Q: The target is the SkfA peptide export ATP-binding protein SkfE, with this sequence: MLARLSNVTKRYGRTEGVHDLSLELYPGQAVGLLGLNGSGKTTTLKLLAGMLFPTQGRVEVLGRPPRDNRGQIAYLSDADNLYAWMTPADAERFMRGLYPDFSPRRYRELLDFLEVPRQGYRAMSRGQRARLRLAMVLAREARLFLLDEPLSGIDVISRDRILKSLVLEWREEACLVLSTHEVSEAEGIFERVLLLREGRLAMDALAEDLRAKGQSVKDAFIEVLS

The starting nanobody, numbered sequentially along its chain, is: QVQLVESGGGLVQAGGSLRLSCAASGFTIGNRLIGWYRQAPGKQRELVAAIAGDISIEYGDSVKGRFTISRGNAKNTVYLQMNSLSVEDTAVYYCARASRRGVFNLDPDDFDYWGQGTQVTVSS

Predicted starting complex, target first:
């Protein structure tokens, strides 16, 4: 077991981002964290990343609070948060300074595969920016990868490249969690799906078990939300 | 113990078909990159097909359109369906597991566990 949420509630004043959420994550899994916007996906990822404290319950990564294992967690925010002047070379220097586990060789291989142009961030398209930020995260040697809506709002070709990189960068010793509200675009990479509805876990299933019942992940998503 | 075991090879007439299987034990295939390579006498090992997940599939130029790679995750097995075989397809076919992440070029040197191979012989 790599990570665990135990009866976790996170409140923001009178609003609950997640409510009584329990789940476990295991090494070698590609996990889809599914749900509509506002269902608790980002809150769940931030709790696992150690960026939020639970209001109730407990979060563990490698048997300890997430903040005690930040070096083992790689988080891709949905925010467009790099400086406008940064080139991929600037981003490399930045990441080398922050993360001892960052691999410059792997980063450069990822830049080539993801077709990231060697220009400043401002000059990049939205899809190119997404691919750069993904290369920065995937070049880490983390045990838990948390990707928040990495496919949202980008072109079909960029989505295909990102999905291929995620699969080719698969790690036996790590867990990949990818959040999305657009299931059909990514369901092919998921081995396991966690469906959130209104801050609660509505489904936890292996993708192969759904397929054995003649169901796609998208079909299951629609059924549970209807 | 990590093992890969190929099966399904044999003698077939040109134009025929064979289905190869690569059964894995000691690890779960999952989204892991698995490749089929082949080696004819006196030649270097060459890529036939590779699969990672359901979405990263690559074929060697000489087999595109004739061969199909697929996964049977319930049986922890990768398959190679070979159609429209010709004498140039005669070789020992090996399956292999990638030794590292980010094997984008599918170089045989980046694969660490190889099966024993299965002979495919195509007669004219």
């Amino acid at each position: 077991m790599l990570a665990r949420l135990s009866n976790v509630t996170k409140r923001y004043g009178r609003t609950e981002g997640v409510h009584d959420l329990s789940l476990e994550l295991y090494p070698g899994q590609a996990v889809g964290l599914l749900g509509l916007n506002g269902s608790g996906k980002t809150t769940t990822l931030k709790l696992l990343a150690g960026m939020l404290f639970p209001t109730q319950g407990r979060v563990e990564v490698l048997g300890r609070p997430p903040r005690d294992n930040r070096g083992q967690i790689a988080y891709l925010s949905d925010a467009d948060n790099l400086y406008a002047w940064m080139t991929p070379a600037d981003a490399e220097r930045f990441m080398r300074g922050l993360y001892p586990d960052f691999s410059p060789r792997r980063y450069r291989e990822l830049l080539d595969f993801l077709e990231v142009p060697r220009q400043g961030y401002r000059a990049m398209s939205r899809g190119q920016r997404a691919r750069l930020r993904l290369a920065m995260v995937l070049a880490r040697e983390a045990r838990l990868f948390l990707l928040d809506e990495p496919l949202s709002g980008i072109d079909v070709i960029s989505r295909d490249r990102i999905l291929k990189s995620l699969v080719l960068e698969w790690r036996e010793e790590a867990c990949l969690v990818l959040s999305t509200h657009e299931v059909s675009e990514a369901e092919g990479i998921f081995e396991r799906v966690l469906l959130l509805r209104e801050g609660r876990l509505a489904m936890d299933a292996l993708a192969e078990d759904l397929r054995a019942k003649g169901q796609s992940v998208k079909d299951a998503f629609i059924e549970v939300l209807s | 113990q990590v093992q890969l075991v190929e099966s399904g090879g044999g003698l077939v007439q040109a134009g025929g078909s064979l289905r190869l299987s690569c059964a894995a034990s000691g690890f779960t295939i999952g989204n892991r990159l698995i490749g089929w390579y082949r080696q004819a006498p006196g030649k270097q090992r060459e890529l036939v097909a590779a699969i990672a997940g359901d979405i990263s599939i690559e074929y060697g130029d000489s087999v595109k359109g004739r061969f199909t790679i697929s996964r049977g995750n319930a049986k922890n097995t990768v398959y190679l369906q070979m159609n429209s075989l010709s004498v140039e397809d005669t070789a020992v076919y090996y399956c292999a597991r990638a030794s590292r992440r980010g094997v984008f070029n599918l170089d045989p040197d980046d694969f660490d566990y190889w099966g024993q191979g299965t002979q495919v012989t195509v007669s004219s």

A: All structures and binding effects here are model predictions, so experiments might show something different.

Q: What happens on changing the binder's Ala52 to Met, in CDR2?

A: The modelled interaction gets much weaker. Ala52 only grazes the target's Val167 and Leu168, and the mutant cannot be placed reliably. There may be too little room for a longer side chain.

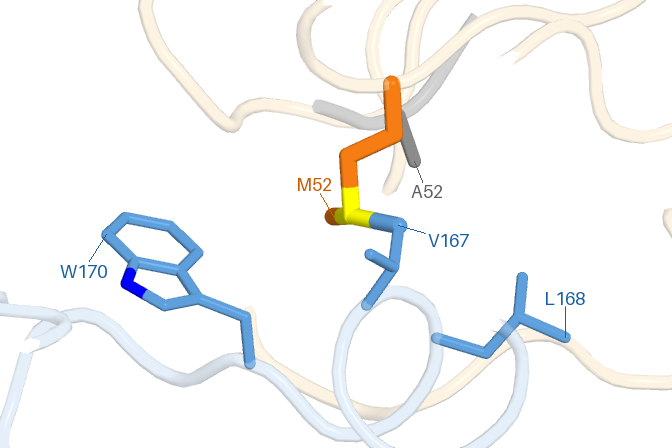
Ala52 to Met, with the old side chain gray, the new one orange, and target Val167, Leu168 and Trp170 blue. Throughout, dashed lines are the polar contacts of just the one model drawn; the text goes by what most predictions agree on, which may be fewer bonds.

Q: And Ile55 to Phe, in the same loop?

A: Computed binding drops sharply. Ile55 rests against the target's hydrophobic Leu163, Val167 and Ile189. Phenylalanine is also hydrophobic but gives no dependable pose, suggesting that shape matters here.

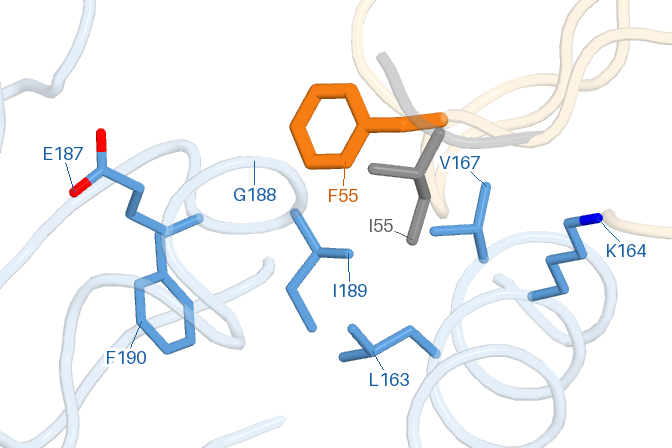
Ile55 to Phe, overlaid on the earlier pose, near target Leu163, Val167 and Ile189.

Q: What about Ile55 to Trp?

A: That is predicted to be very damaging too, with no convincing placement. The patch that accommodates branched isoleucine seems unsuited to either bulky ring.

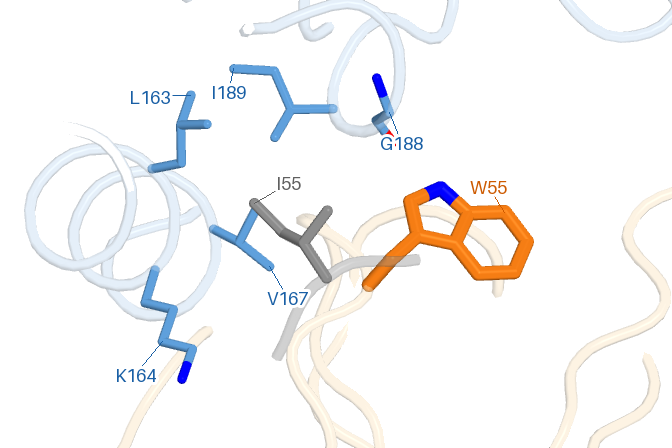
Ile55 to Trp, overlaid on the earlier pose, near target Leu163, Val167 and Ile189.

Q: How does Arg32 to Met fare, in CDR1?

A: It is computed to be unfavorable. Arg32 lies against the target's Trp170 and forms a salt bridge with its Glu172. Neutral methionine cannot pair with that charge, a plausible cause, though the mutant's pose is uncertain.

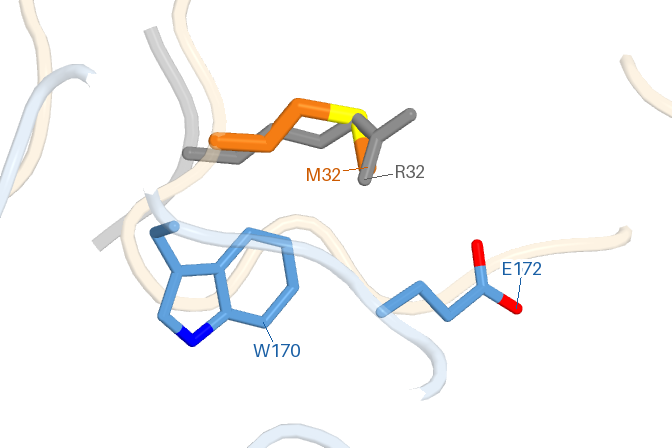
Arg32 to Met, beside target Trp170 and Glu172.

Q: What does Asn31 to Leu do, next door?

A: The modelled interaction gets stronger, so Leu31 is carried forward. Asn31 touches the target's Trp170 and Glu191 and makes backbone-mediated hydrogen bonds with Ile189 and Glu191. Leucine keeps only the Trp170 contact, so the contacts alone don't explain the gain. A nonpolar side chain may simply suit that ring better.

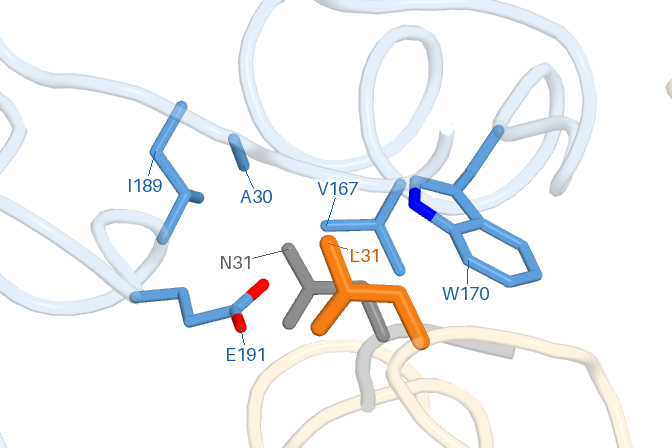
Asn31 to Leu, among target Trp170, Ile189 and Glu191.

Q: With Leu31 in place, what about Arg32 to Lys?

A: Computed binding goes down. Lysine keeps the salt bridge to the target's Glu172 but loses contact with Trp170. Taken with the methionine mutant, this suggests the position needs both arginine's charge and its broad, flat end.

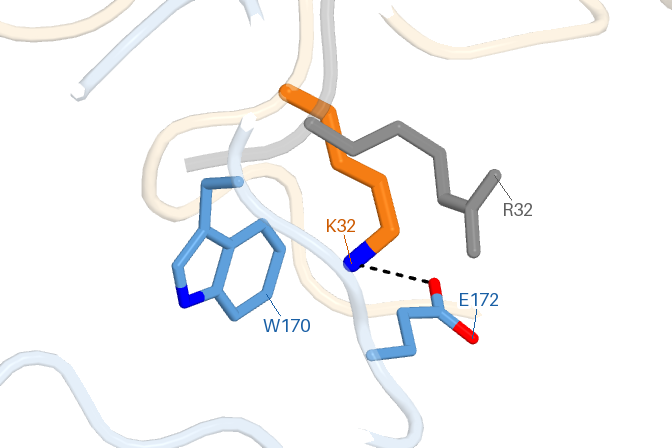
Arg32 to Lys, beside target Trp170 and Glu172.

Q: And Arg101 to Gln, in CDR3?

A: The change is predicted to be damaging. Arg101 forms salt bridges with the target's Glu141 and Glu169 and a hydrogen bond to the Arg140 backbone. Glutamine retains the packing but loses those bonds, which apparently outweighs any relief from repulsion by the target's Arg106 and Arg171.

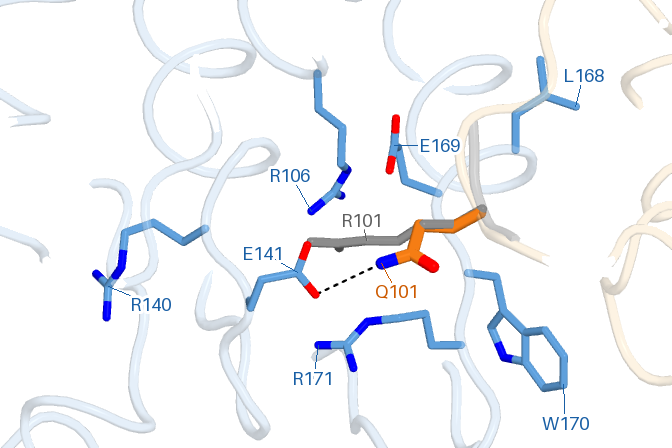
Arg101 to Gln, among target Arg106, Arg140, Glu141, Glu169 and Arg171.

Q: How about Ala52 to Tyr?

A: It is computed to be highly unfavorable. Alanine's light contact with the target's Val167 and Leu168 gives way to an unreliable pose. As with methionine here, crowding is a likely cause.

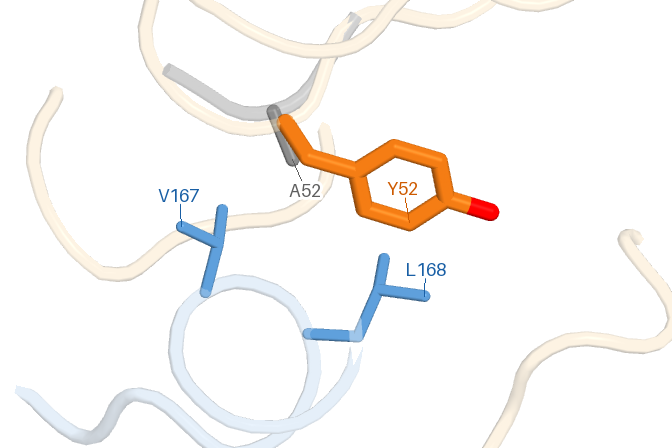
Ala52 to Tyr, overlaid on the earlier pose, near target Val167 and Leu168.

Q: What follows from Phe104 to Met, in CDR3?

A: The modelled interaction weakens. The ring meets the target's Glu109, Phe113 and Leu168, whereas methionine reaches only Leu168. The binder shifts, its Asp54 gaining a salt bridge to target Arg211 while its Arg100 loses one to Glu109. The ring may help hold the binder's orientation.

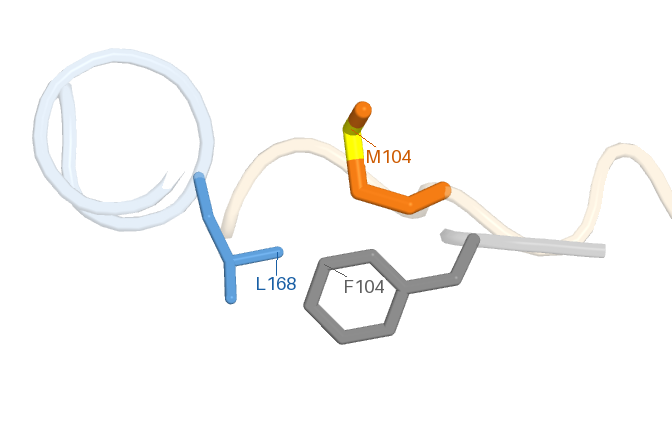
Phe104 to Met, with the old binder overlaid on the new pose, beside target Leu168.

Q: And Ile29 to Leu, in CDR1?

A: It is predicted to be tolerated, with essentially no change. Either side chain only brushes the target's Trp170. The best design so far keeps Ile29.

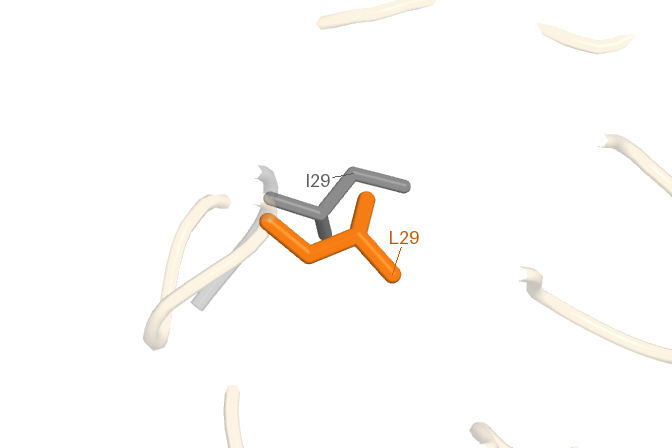
Ile29 to Leu, with no target residue close enough to draw.

Q: What does Phe104 to Tyr do?

A: Computed binding goes up, and Tyr104 joins Leu31 in the best design so far. The ring loses contact with the target's Glu109 but stays against Phe113 and Leu168, and adds a hydrogen bond to Glu169. The hydroxyl probably supplies the gain.

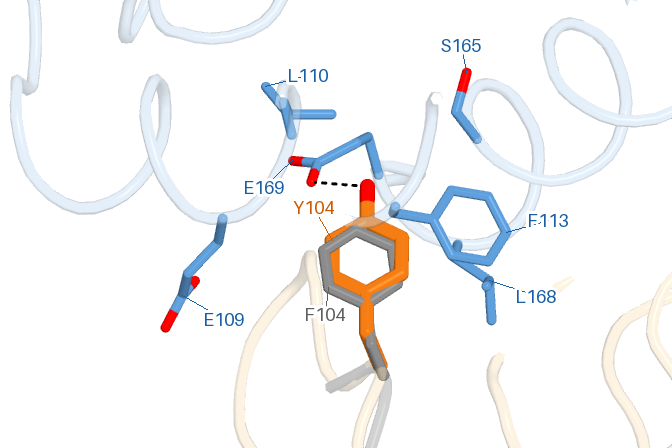
Phe104 to Tyr, among target Glu109, Phe113, Leu168 and Glu169.

Q: What about its neighbor, Val103 to Phe?

A: This is computed to be unfavorable. Valine hardly meets the target's Leu168, while phenylalanine presses on both Val167 and Leu168. However, the binder moves, and its Leu33 and Ser56 come off Leu168, so the added local contact seems to cost packing elsewhere.

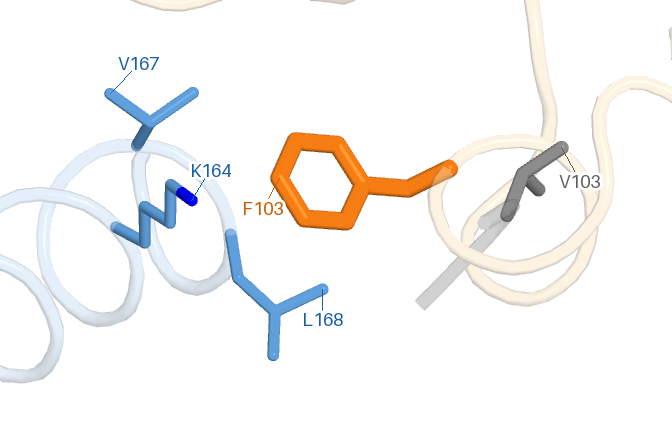
Val103 to Phe, with the old binder overlaid on the new pose, near target Lys164, Val167 and Leu168.

Q: And Tyr104 to Gly?

A: The modelled interaction becomes far weaker. Glycine loses the target's Phe113 and the hydrogen bond to Glu169, and scarcely reaches Leu168. The binder shifts much as it does with methionine here, supporting the idea of the ring as an anchor.

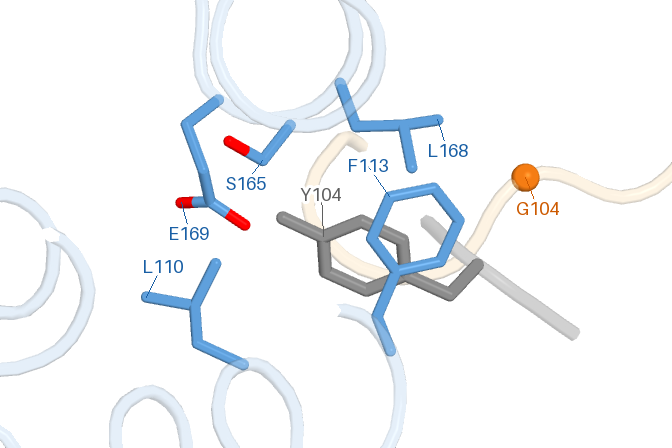
Tyr104 to Gly, near target Phe113, Leu168 and Glu169.

Q: How does Leu31 to Phe fare?

A: Computed binding is about the same, so Leu31 stays. In the best design so far, leucine touches the target's Trp170 and Glu191. Phenylalanine adds Ala30, Val167 and Ile189, but the binder's Arg32 loses contact with Trp170, perhaps cancelling the benefit.

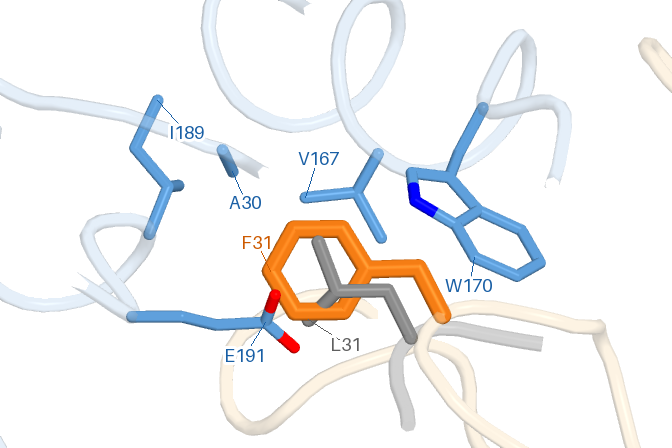
Leu31 to Phe, among target Ala30, Val167, Trp170, Ile189 and Glu191.

Q: What happens with Arg101 to Lys?

A: It is predicted to be severely damaging. Arginine here bridges the target's Glu141 and Glu169 and hydrogen bonds to the backbones of Leu138 and Arg140, while lysine yields no trustworthy pose. Since glutamine also falls short, the site probably needs charge combined with arginine's spread of hydrogen bond donors.

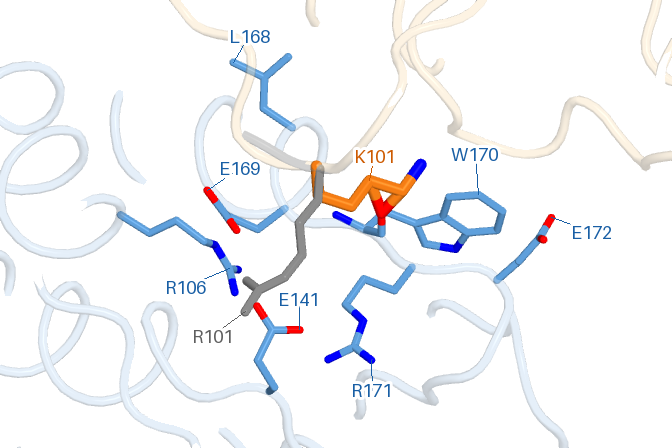
Arg101 to Lys, among target Arg106, Glu141, Glu169 and Arg171.

Q: And Val103 to Gly?

A: Computed binding falls steeply. Direct contacts don't explain it, as both residues merely skim the target's Leu168. The binder repositions, its Arg32 leaving target Trp170 and Glu172 and its Leu33 leaving Leu168. A second glycine beside the binder's Gly102 may make CDR3 too flexible.

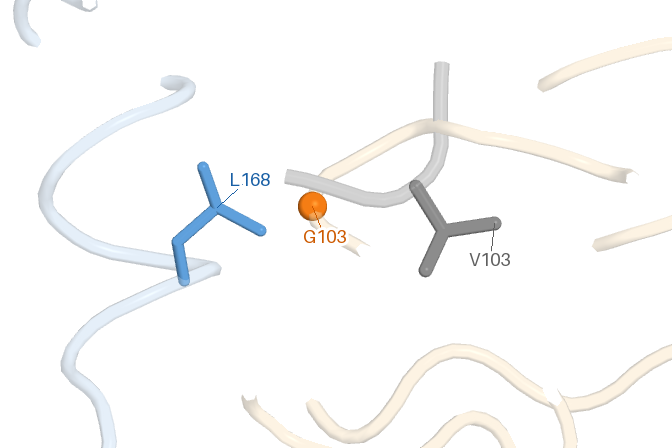
Val103 to Gly, with the old binder overlaid on the new pose, beside target Leu168.

Q: What about Ser56 to Val, in CDR2?

A: The change is predicted to be advantageous and is kept. Serine touches only the target's Leu168, while valine also reaches Lys164 and Val167. Its small nonpolar branches likely cover this largely hydrophobic helix face better.

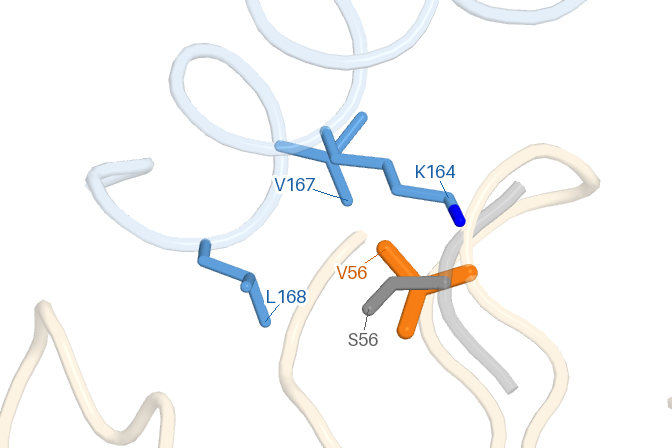
Ser56 to Val, beside target Lys164, Val167 and Leu168.

Q: Which design is best overall?

A: The one combining Asn31 to Leu, Phe104 to Tyr and Ser56 to Val. Its predicted binding is much stronger than the starting design's, with moderate confidence in the modelled interface. Its sequence is: QVQLVESGGGLVQAGGSLRLSCAASGFTIGLRLIGWYRQAPGKQRELVAAIAGDIVIEYGDSVKGRFTISRGNAKNTVYLQMNSLSVEDTAVYYCARASRRGVYNLDPDDFDYWGQGTQVTVSS

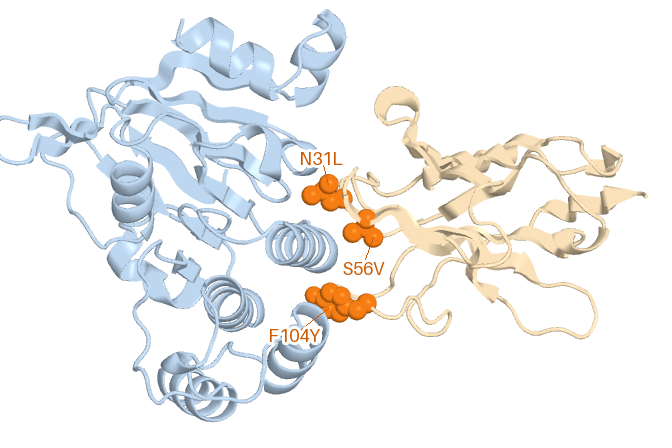
The whole final complex, with the target pale blue, the binder pale orange, and the changed side chains Leu31, Val56 and Tyr104 as orange spheres.

Q: So what does this target want from a binder?

A: The predictions favor aliphatic side chains over the target's helix from Leu163 to Leu168, supplied by the binder's Leu33, Ile55 and Val56, and leucine or phenylalanine at binder position 31 beside target Trp170. At binder position 104 they favor a ring against target Phe113 and Leu168, preferably tyrosine, which also bonds to Glu169.

Around this core, they favor arginine at binder positions 32 and 101, the first pairing with target Glu172 and the second with Glu141 and Glu169. The binder's Arg100 pairs with target Glu109 and its Gly102 bonds to the Leu168 backbone, though no mutant tests either.

In the binder, the predictions disfavor lysine as a stand-in for Arg32 or Arg101, removal of those charges, bulk at Ala52, large rings at Ile55, loss of the ring at 104, and glycine or phenylalanine at Val103. Even residues with little direct contact, such as Ala52 and Val103, appear to matter for seating the binder.